Scientist: The target is a cupin domain-containing protein from Halobacteria: MTERMRNGSEGLTAESASSQVIENPIAGEQVTFLRRRDDTDGELVELELVAEPFAAGPPEHVHDHQEERFEILAGSVTGTLDGEPFTATAGDSLVVSAGTPHRWWNDGEEELRARVEVRPALEIAEFLETVYGLAADGKTNAKGIPNPLQMAVIADHYWETNHLVSPPAPIQKLVFSLLAPLGRLVGYRAFYPEYSSRSDRVD

The starting binder is this nanobody: QVQLQESGGGLVQAGGSLRLSCAASGNISGLETYGWYRQAPGKEREFVAGIVLTITYYADSVKGRFTISRDNAKNTVYLQMNSLKPEDTAVYYCAAEDRTTQEFYWGQGTQVTVSS

Co-folded model of the target and the binder:
């Protein structure tokens, strides 16, 4: 009696073996990291975003030093780039240049799926892990916003990676730079190893 | 080196007041953030109050009863403790963070005992 074992899975790549999934149940979002800073020598982070129907998306923000490229795989996305509205659907690509204020949301009835590249990597993966982890742990309000001291610690640390557009940047910098030390004194952190698949990473 | 020296602890009756002081000395030019912590017997050290410039923050258990303040000319931080309760009995520690290095420095503590 002879049994043959065959499968076509020999073509799996190393990228799929390093994948990590994070979820933000408050925002209705899921991110799968395909490649991270250490995987690309700082060149980029590559991720897959899934957003539920009617997901509100992030508030308007800017990456002063990073380009974001979106490839829409399924569903549709609506948003603004430098105040100009856009809509994109499956098969479309769009690029958000460094320094461009932008916002996106899913106002459709279908799940949005997109592949996203962020160049250079900086700390965008750690930022997402912290924000998503706090939301999943019930450490945010219903809009996904942590308390003011936790917010200040995050915003101050990740400022070079991204920041909100409003209020004006000089006011934000002043406020967060004053509140972040108080937040650290209370015990808030910008990075929580328990929320990262690479728990031995410390920034 | 940075040194923090607490003073002003002691025994007081419930409902009374005490004022703690924390004098900072040594290489203190980078110290902008100060706080008070306390540790009761058998418990973990807990945050009480913090200050940076004029911005203050308090643990819920002491809001309205305790006030943190600083005198930059004397490099001293104060904790005014009013309406004291037996559960405020603890060793009180001063702490500071160097803004540039984010290193924390601790004092040796001062005992506060509130009797009923």
């Amino acid at each position: 009696m002879t049994e043959r074992m065959r499968n076509g899975s020999e073509g799996l790549t190393a990228e799929s073996a390093s994948s990590q999934v994070i979820e933000n149940p408050i925002a209705g979002e899921q991110v799968t990291f395909l490649r991270r800073r250490d995987d690309t020598d700082g060149e980029l982070v590559e991720l897959e975003l899934v957003a539920e129907p009617f997901a509100a998306g992030p508030p308007e923000h800017v990456h002063d030093h990073q380009e974001e490229r979106f490839e829409i795989l399924a569903g549709s996305v609506t948003g603004t780039l430098d105040g100009e509205p856009f809509t994109a659907t499956a098969g479309d690509s769009l690029v958000v240049s460094a320094g461009t204020p932008h916002r996106w949301w899913n106002d459709g009835e279908e799940e949005l799926r997109a592949r996203v590249e962020v160049r250079p990597a900086l700390e965008i993966a750690e930022f997402l892990e912290t924000v998503y982890g706090l939301a999943a742990d019930g450490k945010t309000n219903a809009k996904g916003i942590p308390n003011p001291l936790q917010m200040a610690v995050i915003a101050d640390h990740y400022w070079e990676t991204n920041h909100l557009v409003s209020p004006p940047a000089p006011i934000q910098k002043l406020v967060f730079s004053l509140l972040a030390p108080l937040g650290r004194l209370v015990g808030y952190r910008a990075f929580y190893p328990e929320y990262s698949s690479r728990s031995d990473r410390v920034d | 080196q940075v040194q923090l020296q607490e003073s002003g602890g002691g025994l007081v009756q419930a409902g009374g007041s005490l004022r703690l002081s924390c004098a900072a000395s040594g290489n203190i030019s980078g110290l902008e953030t100060y706080g008070w912590y306390r540790q009761a017997p058998g418990k973990e050290r807990e945050f009480v109050a913090g200050i940076v410039l004029t911005i203050t923050y308090y643990a819920d258990s002491v809001k309205g009863r305790f006030t943190i303040s600083r005198d930059n000319a004397k490099n001293t931080v104060y904790l005014q403790m009013n309406s004291l309760k037996p559960e405020d009995t603890a060793v009180y520690y001063c702490a500071a963070e160097d803004r540039t290095t984010q290193e924390f420095y601790w004092g040796q503590g001062t005992q506060v005992t509130v009797s009923s």

Colleague: All structures and binding effects here are computed, and would need experiments to confirm them.

Scientist: Numbering sequentially along each chain, the binder's Y57 in CDR2 rests against the target's L149 and V186. True or false: with Y57→A, predicted binding falls below that of our reference, the starting design.

Colleague: True, it is predicted to bind less well. A57 touches target L182 but gives up both old partners, so alanine is probably too small to cover this hydrophobic patch.

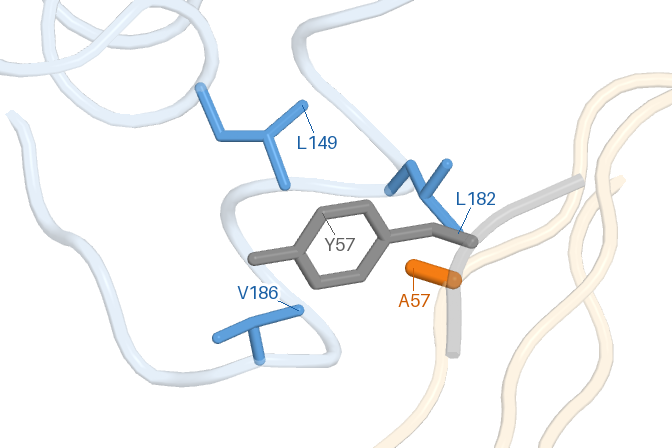
Y57→A with target L149, L182 and V186; close-ups show the old side chain gray, the new one orange and target residues blue. Dashes in these pictures mark polar contacts in a single prediction; the text follows the consensus of the predictions, so the two can differ.

Scientist: T33→V/Y57→E/E97→W replaces that tyrosine, a CDR1 threonine touching target P181 and L185, and a CDR3 glutamate salt-bridged to target R184. Is predicted binding up, down or flat?

Colleague: Down, sharply, with no reliable pose. Losing the salt bridge and putting charge beside hydrophobic residues could both hurt, but their effects can't be separated.

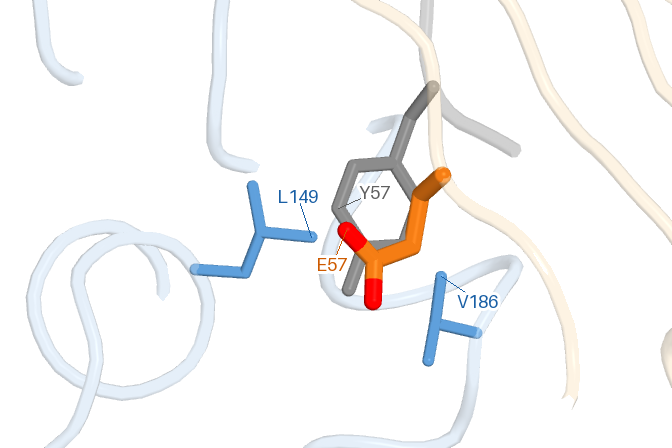
Y57→E with target L149 and V186.

Scientist: The binder's I51 in CDR2 only grazes target L182. Is I51→V expected to bind more tightly than the reference?

Colleague: No, about as tightly in the prediction, so I51 stays. Valine merely brushes target L182 and L185, which suggests the missing methyl group matters little.

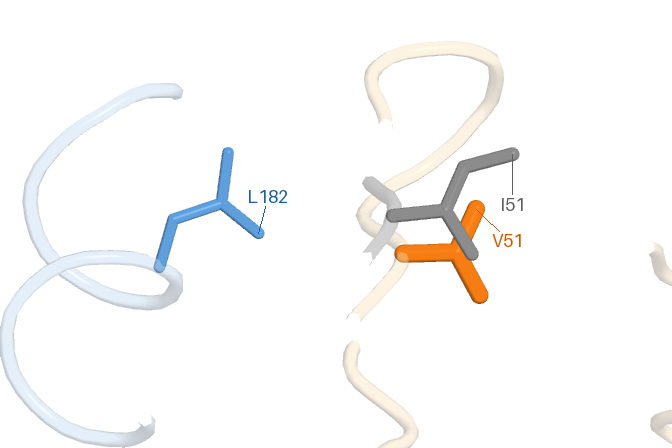
I51→V with target L182.

Scientist: What's the predicted outcome of L53→P/E97→A? L53 in CDR2 lies against target L178, and E97 pairs with target R184.

Colleague: A large reduction, and the binder can't be placed with confidence. Alanine cannot form the salt bridge, and proline may distort CDR2; either could be responsible.

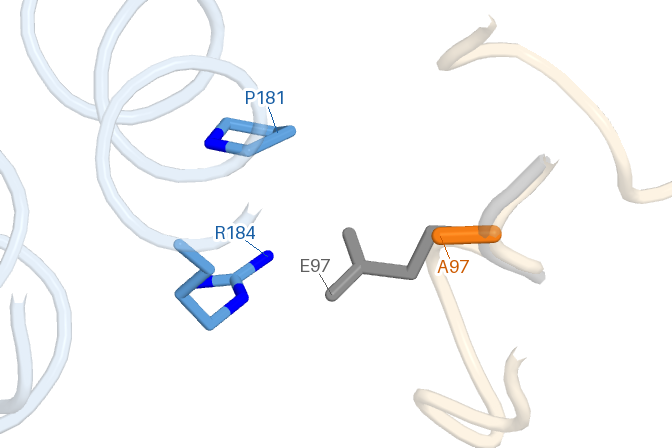
E97→A with target P181 and R184, the variant overlaid on the reference pose.

Scientist: I55 in CDR2 also contacts target L178. True or false: I55→Y is predicted to bind less well than the reference.

Colleague: True, modelled binding weakens. The pose is too uncertain to assign contacts, though a rigid aromatic ring may fit here less easily than an aliphatic side chain.

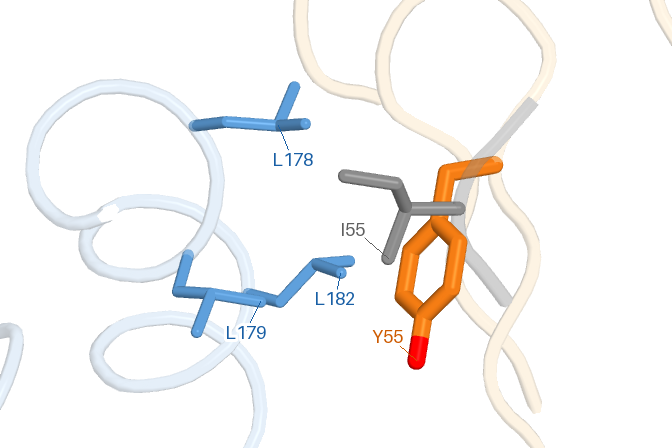
I55→Y with target L178, L179 and L182.

Scientist: Y57→I changes the tyrosine lying on target L149 and V186. Up, down or flat for computed binding?

Colleague: Up, and this variant becomes the reference. I57 keeps both partners and adds target L182. A branched hydrocarbon seems to nestle among these leucines and the valine better than tyrosine, while offering more surface than alanine.

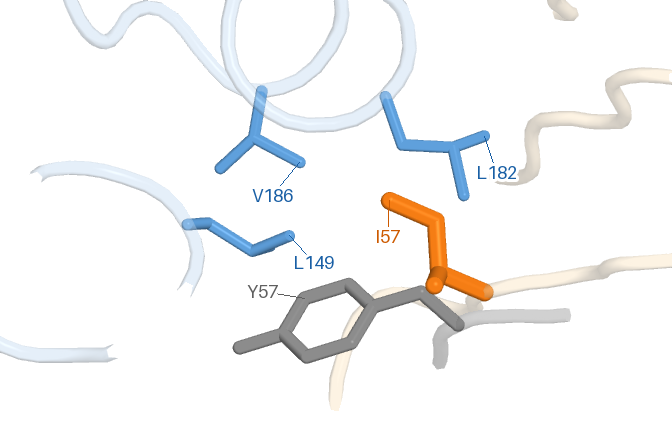
Y57→I with target L149, L182 and V186.

Scientist: The binder's T33 sits on target P181 and L185, while its G50 and I51 in CDR2 skim L182 and L185. Is T33→D/G50→D/I51→R predicted to bind more tightly?

Colleague: No, far less tightly by the prediction, and no dependable pose emerges. Burying new charges against such a nonpolar surface probably costs too much, because they must shed their water.

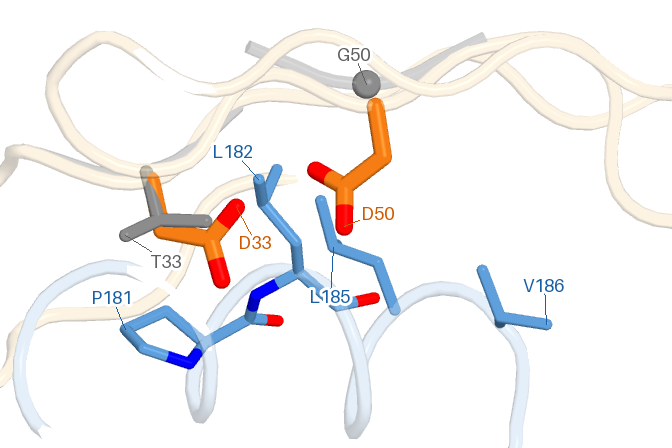
T33→D/G50→D with target P181, L182, L185 and V186, the variant overlaid on the reference pose.

Scientist: F104 in CDR3 leans on target L185. What's the modelled outcome of F104→Y?

Colleague: A reduction. Y104 still leans on that leucine, so the contacts don't explain why the added hydroxyl is unfavorable.

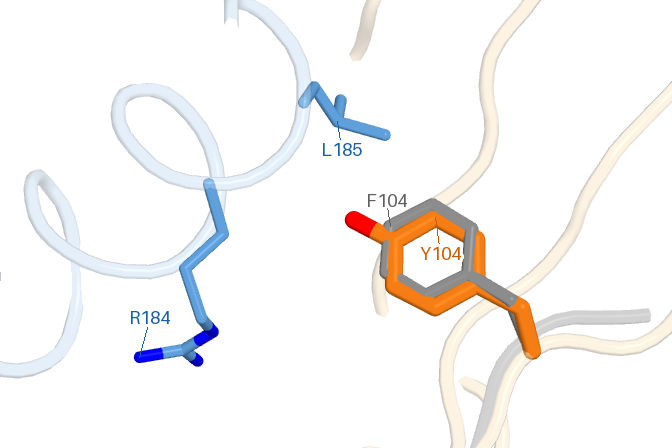
F104→Y with target R184 and L185.

Scientist: In CDR1, T33 contacts target P181 and L185, and Y34 just reaches L185. True or false: T33→Q/Y34→N lowers predicted binding.

Colleague: True, by a lot. Q33 has no stable contact, while N34 still grazes the leucine. Binder F104 gains target R184, but binder I55 loses target L178. Glutamine may fit poorly where the compact threonine sits, or removing the aromatic ring may unsettle the loop.

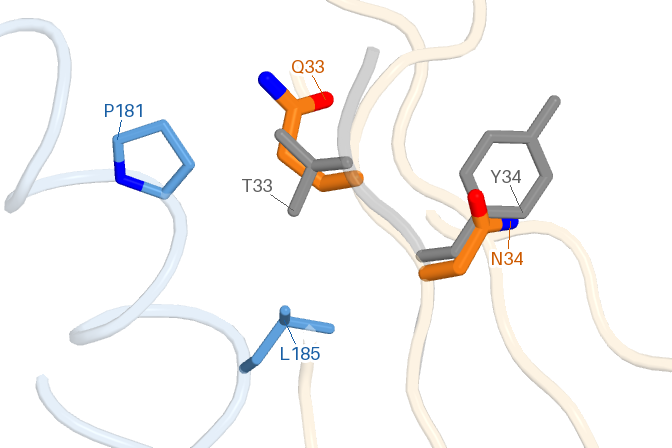
T33→Q/Y34→N with target P181 and L185.

Scientist: The binder's I57 touches target L149, L182 and V186. Does I57→T send predicted binding up or down, or leave it flat?

Colleague: Far down. T57 retains only target L149. Threonine is branched like isoleucine but shorter and polar, which suggests this position needs hydrophobic reach as well as shape.

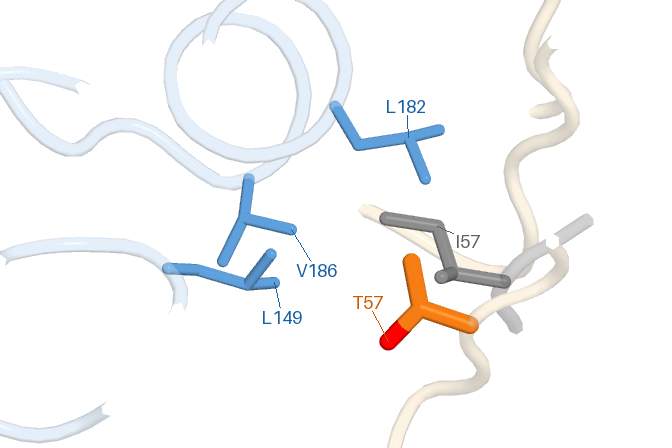
I57→T with target L149, L182 and V186.

Scientist: In the reference, I55 lies against target L178 and L182, and F104 against target L185. Should we expect tighter binding from I55→L/F104→E?

Colleague: No, much weaker binding is predicted, and the pose shifts. L55 only brushes target L178 and L179, while E104 keeps target L185 and forms a salt bridge with target R189. Binder T33, Y37 and E97 gain contacts, but framework F47 loses target L185 and binder L53 loses target L178. The new salt bridge apparently can't make up for the disturbed packing.

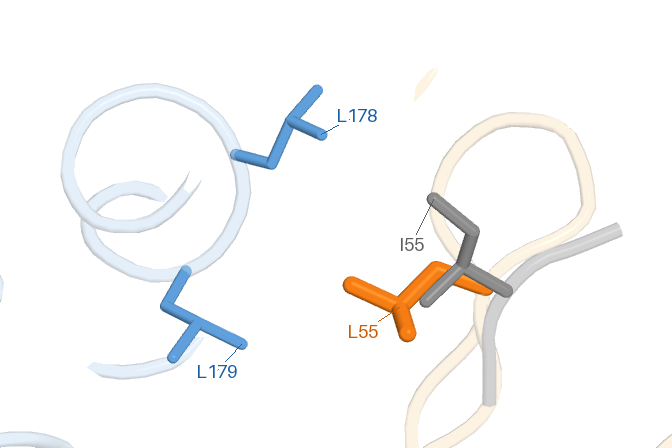
I55→L with target L178 and L179, the old binder overlaid on the new pose.

Scientist: V52 in CDR2 rests on target L182. What's the computed outcome of V52→W?

Colleague: A large reduction, with no trustworthy pose. Tryptophan's broad, fused rings may be hard to accommodate against the target helix.

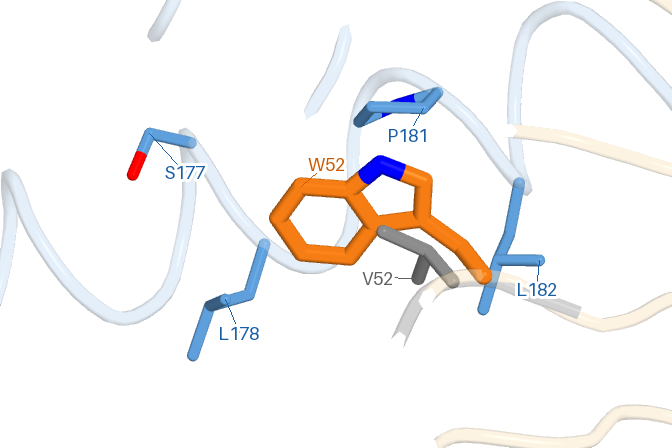
V52→W with target S177, L178, P181 and L182.

Scientist: Binder Y34 and I51 both graze target L185, I51 also skims L182, and R99 in CDR3 now has no consistent partner. True or false: Y34→F/I51→F/R99→L is predicted to bind less well.

Colleague: True, and the predicted loss is large. Both phenylalanines hardly reach target L185. Binder L99 and V52 pick up target P181, and F104 picks up target R184, but binder T33 loses P181 and L53 loses target L178. The new leucine may displace useful packing, though it isn't tested alone.

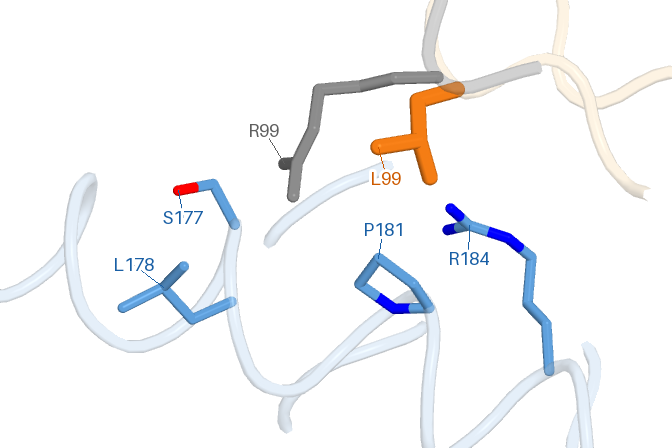
R99→L with target S177, L178, P181 and R184.

Scientist: Q102 in CDR3 lies along target R184. Up, down or flat: what is predicted for Q102→D?

Colleague: Down, steeply, and the binder's placement is uncertain. Aspartate looks like a natural partner for arginine, but it may be too short to replace glutamine's packing, or may repel the binder's E97, which already engages that arginine.

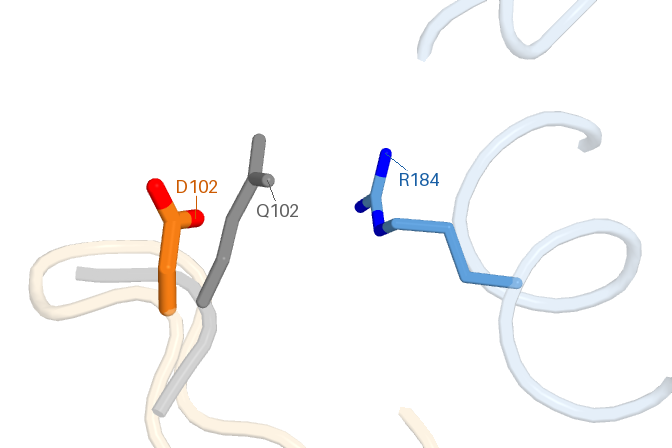
Q102→D with target R184.

Scientist: T33→F/I55→T/R99→T replaces the threonine on target P181 and L185, the isoleucine on target L178 and L182, and the unpartnered arginine. Is modelled binding tighter?

Colleague: No, it is predicted to be far weaker, without a pose to rely on. F33 may crowd the helix, and T55 offers the leucines less hydrophobic surface, but no single cause is isolated.

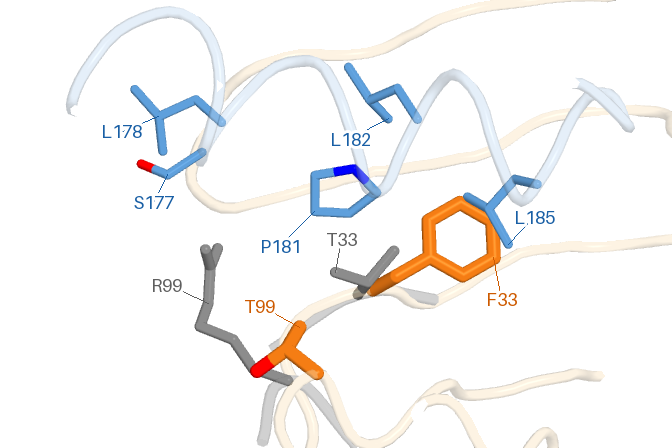
T33→F/R99→T with target S177, L178, P181, L182 and L185, the variant overlaid on the reference pose.

Scientist: Binder V52 contacts target L182, and F104 contacts target L185. What's the predicted outcome of V52→Y/F104→L?

Colleague: An improvement, so both mutations join I57 in the reference. Y52 spans target L178, P181 and L182, while L104 only skims L185. Framework Y37 gains a hydrogen bond to the backbone of target V186 but stops packing against L185, and binder L53 loosens from target L178. Tyrosine's single ring may extend coverage where tryptophan fits poorly, although the gain belongs to the pair.

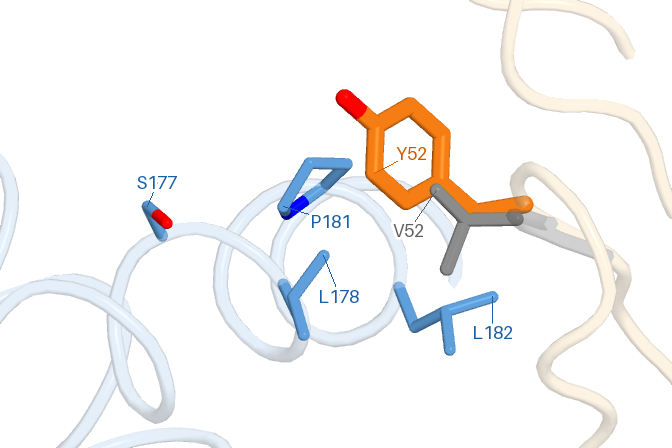
V52→Y with target S177, L178, P181 and L182.

Scientist: Y52→R/L53→Y/I55→L replaces that tyrosine on target L178, P181 and L182, the leucine now grazing L178, and the isoleucine on L178 and L182. True or false: predicted binding drops.

Colleague: False; it is predicted to bind better, and this becomes the reference. R52 keeps the tyrosine's partners and hydrogen-bonds to the backbone of target S177 and L178. Y53 settles on target L178, and L55 keeps both leucines. Binder Y37 loses its bond to target V186, and E97 loses packing against target R184 but keeps the salt bridge. Arginine plausibly suits the site because its hydrocarbon stem packs while its tip reaches backbone oxygens, though all three mutations share the credit.

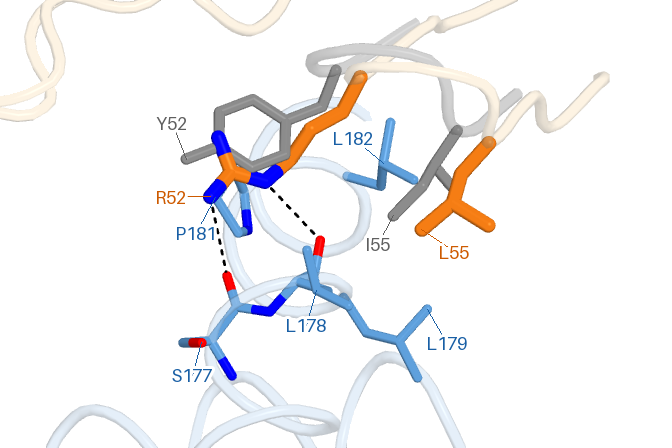
Y52→R/I55→L with target S177, L178, L179, P181 and L182.

Scientist: G35 in CDR1 lightly touches target L185, I57 now rests on target L182, and E97 pairs with target R184. Is predicted binding up, down or flat with G35→R/I57→L/E97→A?

Colleague: Down, by a wide margin, with no convincing pose. Alanine removes the salt bridge, and arginine may not fit in glycine's space. The leucine's own effect is unknown.

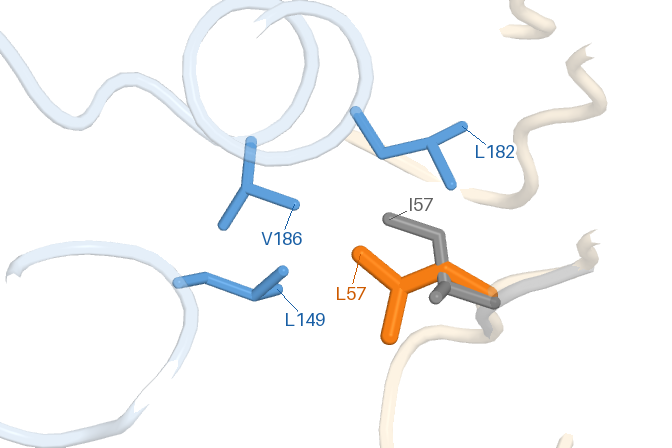
I57→L with target L149, L182 and V186, the variant overlaid on the reference pose.

Scientist: Which design comes out best overall?

Colleague: The one carrying V52→R/L53→Y/I55→L/Y57→I/F104→L. It is predicted to bind far better than the start, with a confidently modelled interface: QVQLQESGGGLVQAGGSLRLSCAASGNISGLETYGWYRQAPGKEREFVAGIRYTLTIYADSVKGRFTISRDNAKNTVYLQMNSLKPEDTAVYYCAAEDRTTQELYWGQGTQVTVSS

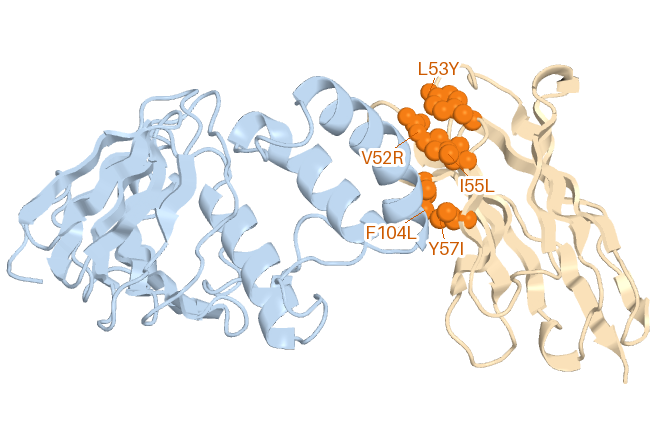
The final complex, with the target pale blue, the binder pale orange and side chains that differ from the start as orange spheres.

Scientist: So what does this target want from a binder?

Colleague: The predictions favor covering its hydrophobic helical patch of L178, P181, L182, L185 and V186. In the binder's CDR2, that means isoleucine at 57, the one gain isolated to a single mutation, and an aliphatic residue at 55. They also favor a side chain at 52 that stretches along the helix, best seen with R52 bonding to the target backbone while Y53 covers target L178.

Elsewhere, they favor keeping compact T33 against target P181 and L185, framework F47 against target L185 and V186, and Y37 bonded to the backbone of target L185. Binder E97 supplies the salt bridge to target R184, with neutral Q102 packed alongside.

They disfavor alanine or threonine at binder position 57, tryptophan at 52, tyrosine at 55 or 104, and aspartate at 102. Every variant that replaces T33 or E97, or puts an acidic residue against the hydrophobic patch, is also predicted to bind far worse, though those mutations always come with others.